Mutating a nanobody against a DUF4062 domain-containing protein

Target, a DUF4062 domain-containing protein: MRHIRIFISSVQKELAEERRVIRDYVRRDALLHQFFDVFLFEDLPASDRRTDDVYLEEVGRCSIYMGILGNEYGSTDSTGLSPTEREFDHATAYGKTRLIFVKGTEDGGRDPKMMALIHKAGGQLIR

Starting nanobody, numbered sequentially like the target: QVQLVESGGGLVQPGGSLRLSCAASGSTFRRLPQGWYRQAPGKQRELVAHITSRGFPLYADSVKGRFTISRDNAKNTVYLQMNSLKPEDTAVYYCNEESYSSSSGGYDGGGIYISWGQGTQVTVSS

Predicted complex (target, then binder):
Amino acid sequence: MRHIRIFISSVQKELAEERRVIRDYVRRDALLHQFFDVFLFEDLPASDRRTDDVYLEEVGRCSIYMGILGNEYGSTDSTGLSPTEREFDHATAYGKTRLIFVKGTEDGGRDPKMMALIHKAGGQLIR
Amino acid sequence: QVQLVESGGGLVQPGGSLRLSCAASGSTFRRLPQGWYRQAPGKQRELVAHITSRGFPLYADSVKGRFTISRDNAKNTVYLQMNSLKPEDTAVYYCNEESYSSSSGGYDGGGIYISWGQGTQVTVSS
């Protein structure tokens, strides 16, 4: 049986532990590991991080996009978007099932751009 | 840095077809993923399709089955074949070339480097 692929998208520096915990839980659970594969970009060997192809292909291959949205927005590119938001936009455009988890409250020390991304994701939020 | 020039836009009836071209000029030692985005008046730019350096195509859900992205390496040109066009496809179409920093993984220190063309207008009207 082919596994259901999960792409985890988040600001890694802020949420590295959450990313690792989710991956490890799925991989160690007797039932979940039979049905799901979790992709974390940081798990790839450095030689396989052929950056430009990998993220596009992995978002395209996933069945489930899992966004973990915390306080930090991340570094912005020349268009003003963080890598997390670009991954969300690609998953949205490709028609992927999106599971969005929001860590903390909207009133906490959250970047205004992250608040905007959370509102953009509003129809897919899971608390 | 690569200069990108779009062509092939125009006015077409609903149900019609167009092929857009994105010619790359300039010197580069490696091929980057290229994509097509579009922007309708008063709307944000949206992804249409990508093709990776290995030729793996990716499509926005709204254009799957109607649009095909391809690359001709000999001509350094990426094409977007647009079939079964609808009025909703009316927009300025931009090609791009983008690089995603894997050392940060979009994750805390990296970014996306993007080069854009100037755009070509596609108008679908009855």

All structures and binding effects described here were predicted by computer, not measured in a laboratory.

Candidate 1 combined Leu32→Met, Thr52→Arg and Tyr107→Phe. The binder's Leu32 had grazed target Asp52, Thr52 had packed against target Asp53 and hydrogen-bonded to Glu57, and Tyr107 had rested on target Phe41. In the modelled complex, the variant bound far less favorably than the starting design. No reliable pose emerged, and no single mutation could be blamed.

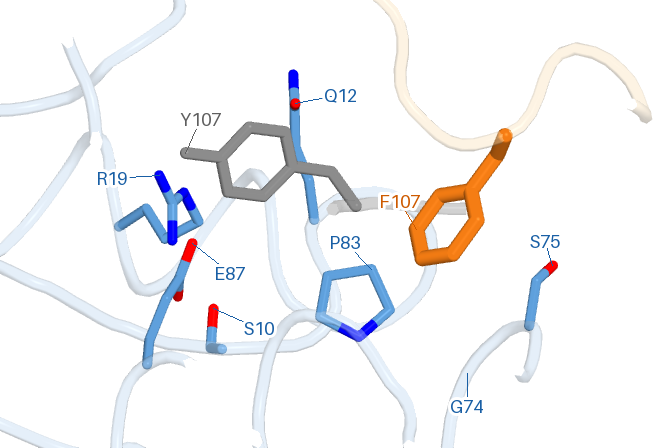
Tyr107→Phe laid onto the earlier pose, with the old side chain gray, the new one orange, and target residues including Gln12, Pro83 and Glu87 blue. These views use one predicted model apiece and draw its polar contacts as dashes; the discussion ignores those that don't recur across predictions.

Candidate 2 carried Pro33→Arg, Phe56→Lys and Tyr100→Thr. Pro33 had lain against target Asp52 and Leu56, Phe56 against Glu57, and Tyr100 against Tyr55, its backbone hydrogen-bonding to Asp52. With these made, the binder was expected to bind worse. Its placement was uncertain, perhaps because the lost rings had supplied packing surface.

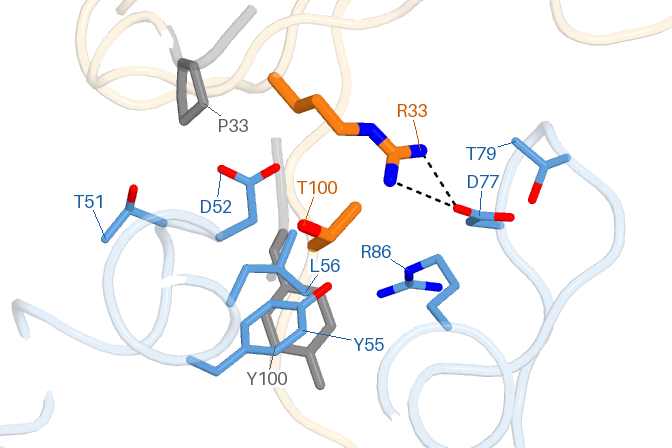
Tyr100→Thr and Pro33→Arg near target Asp52, Tyr55 and Leu56.

Candidate 3 was Thr52→Ala alone, at the threonine that met target Asp53 and Glu57. This pushed predicted binding sharply downward, leaving no convincing pose. Alanine lacks both the hydroxyl and the branch of threonine, so the hydrogen bond to Glu57, the snug fit, or both probably mattered.

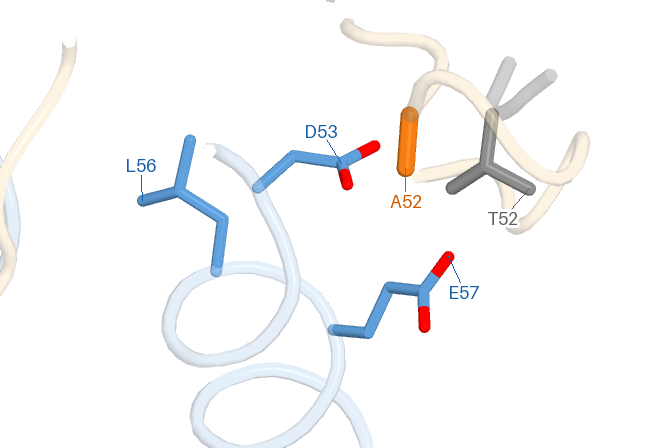
Thr52→Ala with target Asp53, Leu56 and Glu57.

Candidate 4 brought together Ser53→Ala, Arg54→His and Tyr107→Ala. Ser53 had hydrogen-bonded to target Asp53 through side chain and backbone, Arg54 had brushed Asp53 and Glu57, and Tyr107 had met Phe41. The prediction was a much poorer binder than the start, with no settled pose. Losing a hydroxyl, a positive charge or an aromatic ring could each have contributed.

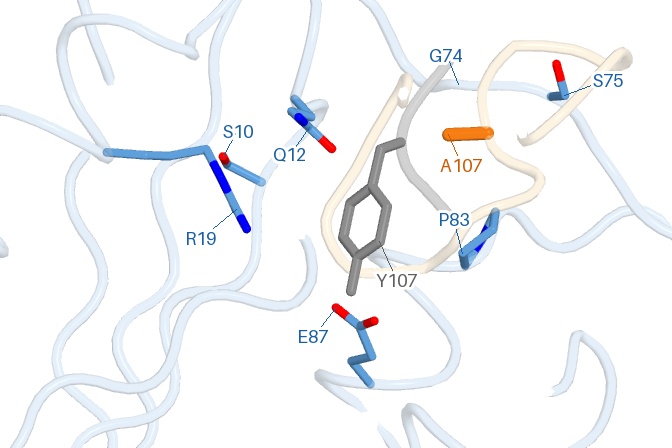
Tyr107→Ala near target Gln12, Pro83 and Glu87.

Candidate 5 comprised Leu58→Arg, Tyr100→Phe and Asp108→Ser. Leu58 had packed against target Leu56 and Tyr94, Tyr100 had met Asp52 and Tyr55, and Asp108 had skimmed Ser75. Together they were predicted to disfavor complex formation strongly. There was no dependable structure, though a charge would plausibly sit badly on the hydrophobic patch beneath the binder's Leu58.

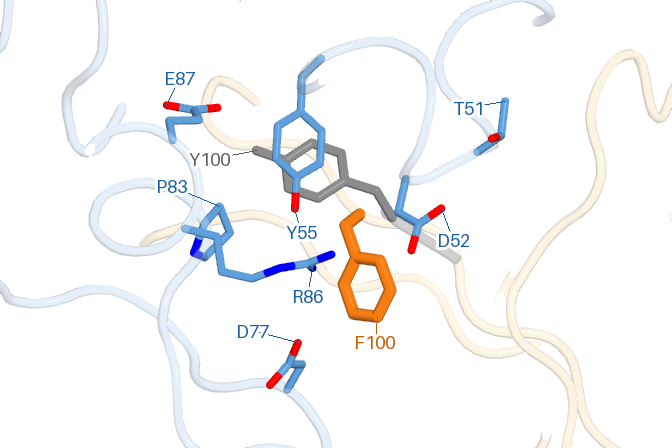
Tyr100→Phe near target Asp52, Tyr55 and Arg86.

Candidate 6 introduced Arg54→Lys, Leu58→Gly and Ser99→Asp. Leu58 had covered target Leu56 and Tyr94, while Arg54 had only grazed Asp53 and Glu57, and Ser99 had brushed Asp52. The modelled variant bound less favorably than the start and could not be placed reliably. Stripping away the leucine's packing was one possible cause.

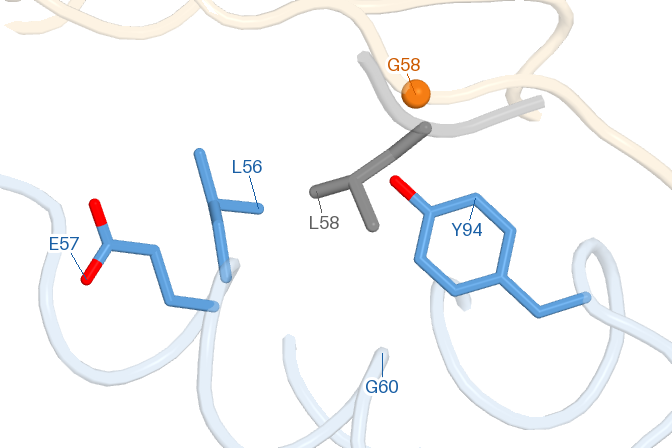
Leu58→Gly with target Leu56, Glu57, Gly60 and Tyr94.

Candidate 7 made Ser53→Asp, Phe56→Leu and Gly106→Asp. Ser53 had hydrogen-bonded to target Asp53, Phe56 had leaned on Glu57, and Gly106 had lacked a regular partner. With these mutations, the binder was expected to bind far worse. The pose was unresolved, but a carboxylate at binder position 53 may have been repelled by the acidic surface opposite.

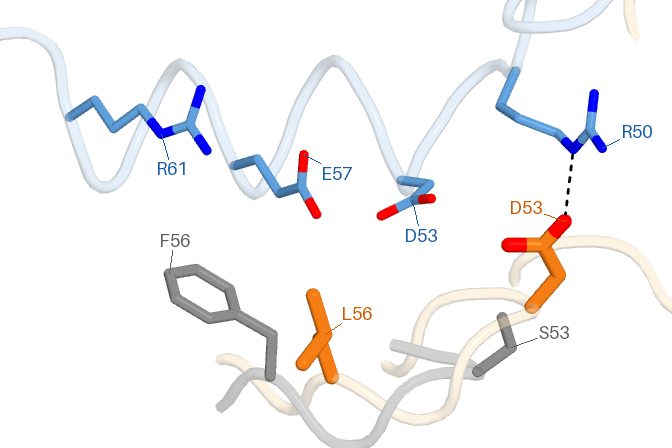
Ser53→Asp and Phe56→Leu near target Asp53, Glu57 and Arg61.

Candidate 8 paired Ser53→His with Leu58→Met and Ser99→Asn. The old residues had, respectively, hydrogen-bonded to target Asp53, packed against Leu56 and Tyr94, and brushed Asp52. The set pushed computed binding downward. Without a trustworthy pose, the cause remained open.

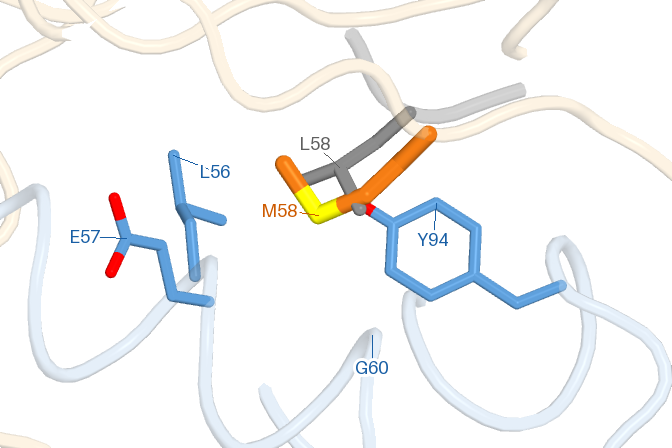
Leu58→Met facing target Leu56 and Tyr94.

Candidate 9 was Ser53→Arg alone, replacing the serine bonded to target Asp53. The prediction was a better binder, and it became the best design so far. The arginine kept the backbone hydrogen bond and formed a salt bridge with target Asp52. The pose shifted: the binder's Gln34 and His50 now hydrogen-bonded to target Asp53, and its Phe56 reached Arg61. A long, positive side chain probably suited this acidic stretch.

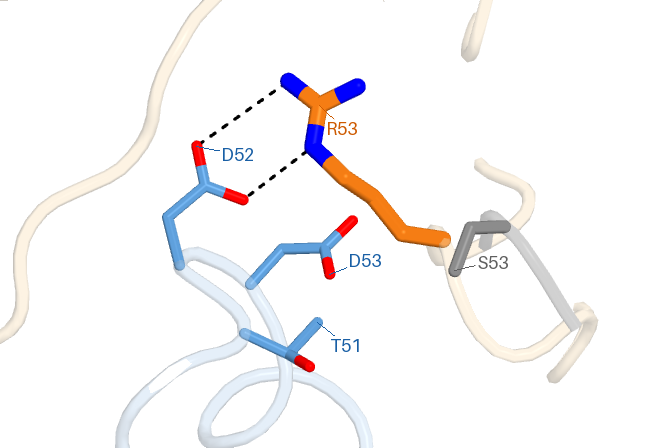
Ser53→Arg beside target Thr51, Asp52 and Asp53.

Candidate 10 added Gly106→Ile, where the glycine now brushed target Gln12. Predicted complex formation was essentially unaffected, and the mutation was not kept. The binder's Tyr107 gained packing against target Pro83, but the isoleucine found no lasting partner, which may explain the indifference.

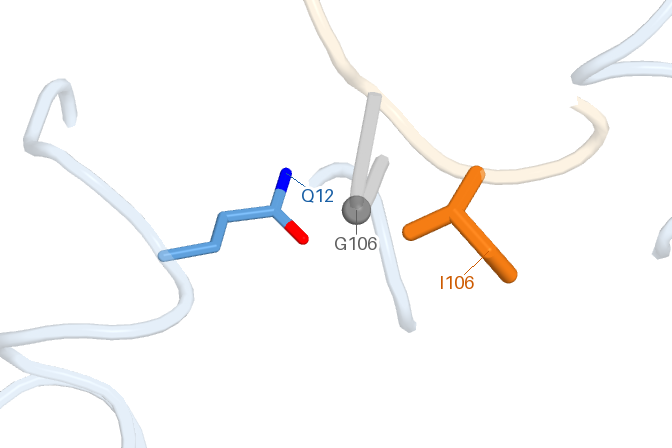
Gly106→Ile with target Gln12.

Candidate 11 combined Arg53→Gln, Arg54→Thr and Ser104→Asp. Arg53 had paired with target Asp52. Arg54 had formed salt bridges with Asp48 and Glu57, though close to the like-charged Arg61, and Ser104 had skimmed residues including Glu42 and Glu87. In the model, this variant bound far less favorably than the best design so far, and no clear pose remained. All these mutations made the binder more negative near target carboxylates, a likely cause.

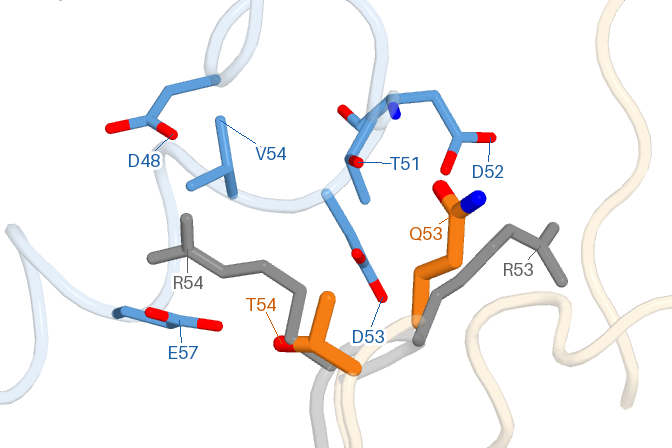
Arg54→Thr and Arg53→Gln laid onto the earlier pose, near target Asp48, Asp52, Asp53 and Glu57.

Candidate 12 was Gly105→Ser, at a glycine with no consistent target contact. The binder was expected to bind about equally well, so the mutation was set aside. The serine made no steady contact either. Nearby, the binder's Tyr107 gained packing on target Tyr55 and a hydrogen bond to Glu87, and Tyr100 bonded to the Asp52 backbone, without evident benefit.

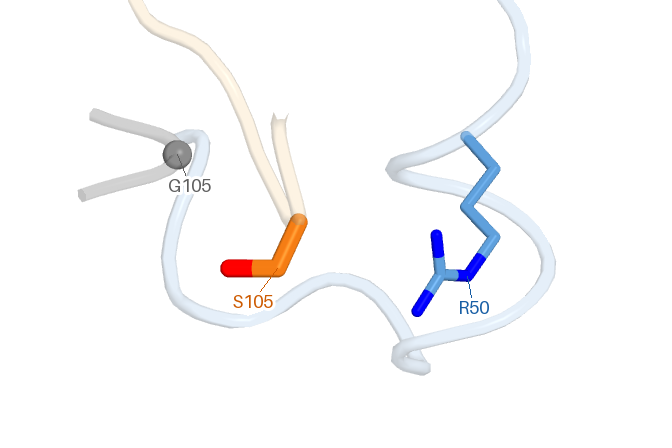
Gly105→Ser near target Arg50, with the old binder laid onto the new pose.

Candidate 13 carried Tyr59→Leu, Gly106→Tyr and Gly111→Asp. Tyr59 had grazed target Ala93 and Tyr94, Gly106 had brushed Gln12, and Gly111 had no regular partner. These pushed predicted binding upward, giving a new best design so far. In a shifted pose, Tyr106 packed against target Phe41, Tyr55 and Pro83 and hydrogen-bonded to the Pro83 backbone, while Leu59 and Asp111 made little or no contact. Covering that hydrophobic patch may have helped, although the tyrosine was never tested alone.

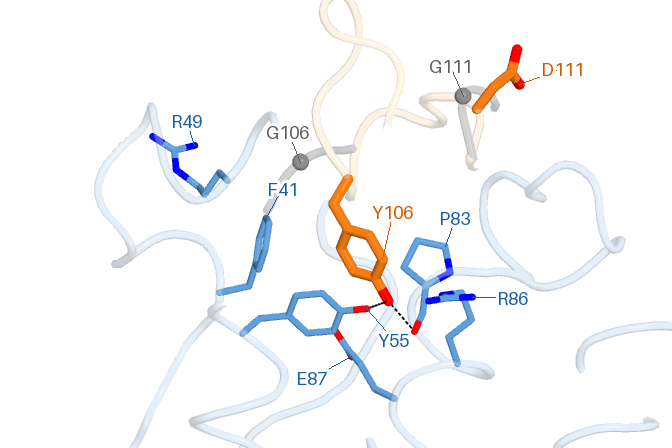
Gly106→Tyr and Gly111→Asp near target Phe41, Tyr55 and Pro83, with the old binder laid onto the new pose.

Candidate 14 made Tyr107→Phe, Gly109→Asp and Ile114→Leu. Tyr107 had packed against target Gln12, Phe41 and Pro83 and hydrogen-bonded to Glu87. Gly109 had skimmed Ser75, and Ile114 had rested on Thr79. The prediction was a poorer binder than candidate 13. The pose moved, Phe107 kept only Phe41, and the binder's Tyr106 lost its Tyr55 packing and Pro83 hydrogen bond. Leu114 still met target Thr79 and Asp109 made only glancing contacts, so the missing hydroxyl was a reasonable suspect.

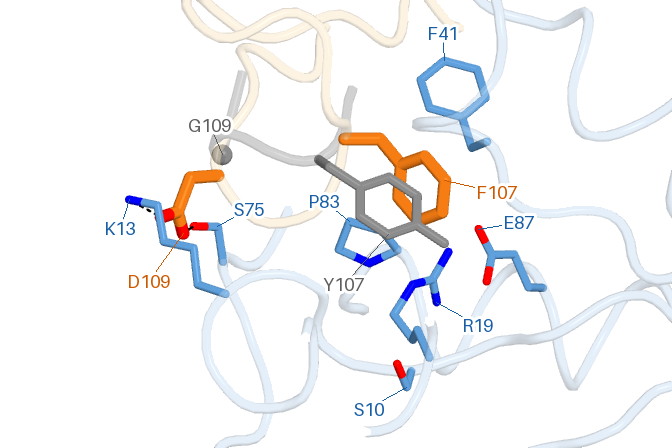
Tyr107→Phe and Gly109→Asp near target Lys13, Phe41, Ser75 and Glu87.

Candidate 15 introduced Ser99→Asn, Gly105→Ser and Tyr106→Ile. Ser99 had no steady partner, Gly105 had grazed target Arg50, and Tyr106 had covered Phe41, Tyr55 and Pro83. Together they were predicted to favor complex formation, making this the best design so far. Unlike in candidate 10, Ile106 packed against target Tyr55 and Pro83, suggesting that its fit depended on the surrounding loop. Asn99 and Ser105 made no lasting contact. The binder's Pro33 and Tyr100 settled against target Asp53, but its Gln34 lost a hydrogen bond there and its Glu98 came close to that like charge. These mixed changes did not clearly explain the gain.

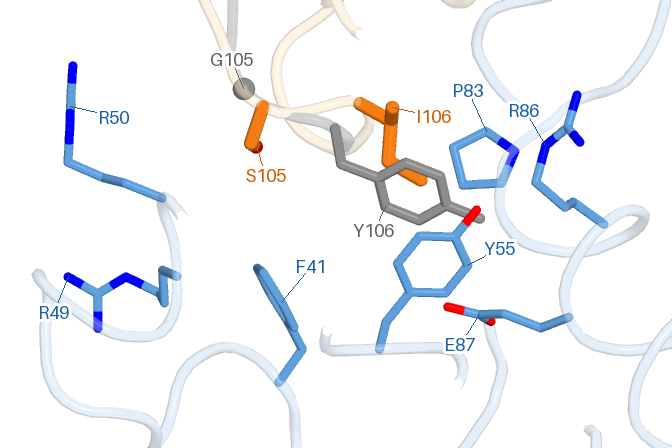
Tyr106→Ile and Gly105→Ser near target Arg50, Tyr55 and Pro83.

Candidate 16 comprised Phe29→Ser, Pro33→Ile and Gly110→Ser. Only Pro33 had steadily touched the target, at Asp53. The modelled variant bound far less favorably than the best design so far. Ile33 met target Asp53 and Leu56, but the pose shifted and the binder's His50 and Tyr100 lost their hold on Asp53. Neither new serine engaged the target. Replacing the rigid proline or Phe29 may have reshaped CDR1.

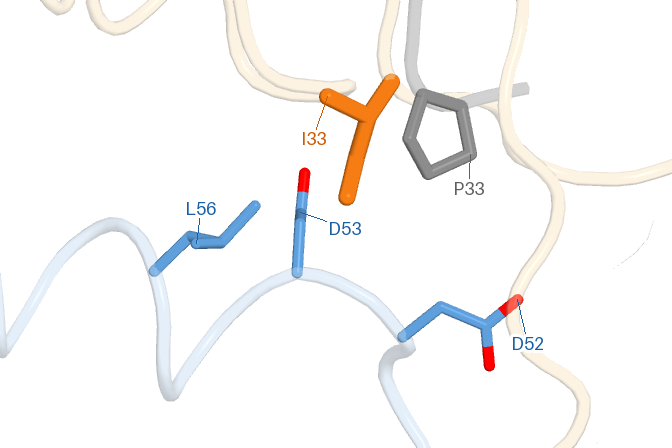
Pro33→Ile with target Asp52, Asp53 and Leu56.

Candidate 15 was the best overall, with a confidently modelled interface and far better predicted binding than the start. It carried Ser53→Arg, Tyr59→Leu, Ser99→Asn, Gly105→Ser, Gly106→Ile and Gly111→Asp.

Final sequence: QVQLVESGGGLVQPGGSLRLSCAASGSTFRRLPQGWYRQAPGKQRELVAHITRRGFPLLADSVKGRFTISRDNAKNTVYLQMNSLKPEDTAVYYCNEENYSSSSSIYDGGDIYISWGQGTQVTVSS

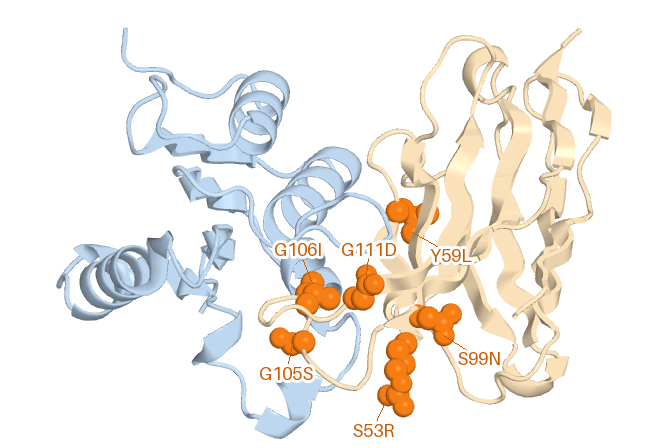
The final complex, with the target pale blue, the binder pale orange and side chains that differ from the start as orange spheres.

Against the target's acidic Asp52, Asp53 and Glu57, the predictions favored positive and hydrogen-bonding side chains in CDR2. The binder's Thr52 and Arg53 had the clearest support, each from a single mutation, although Arg53 ended up packing against Asp52 rather than forming a salt bridge. His50 and Arg54 added polar contacts.

Elsewhere, the favored model relied on hydrophobic packing: binder Leu47 and Leu58 around target Tyr94, and Tyr100, Ile106 and Tyr107 around target Tyr55 and Pro83, with Tyr107 also hydrogen-bonding to Glu87. Binder Glu98 paired with target Arg86, and residues 111 to 114 lay along the target's Asp77 to Thr79 loop.

The predictions argued against reducing Thr52 to alanine. Less directly, since these mutations came in groups, they discouraged making CDR2 more negative or replacing the binder's Pro33, Phe56, Leu58, Tyr100 or Tyr107.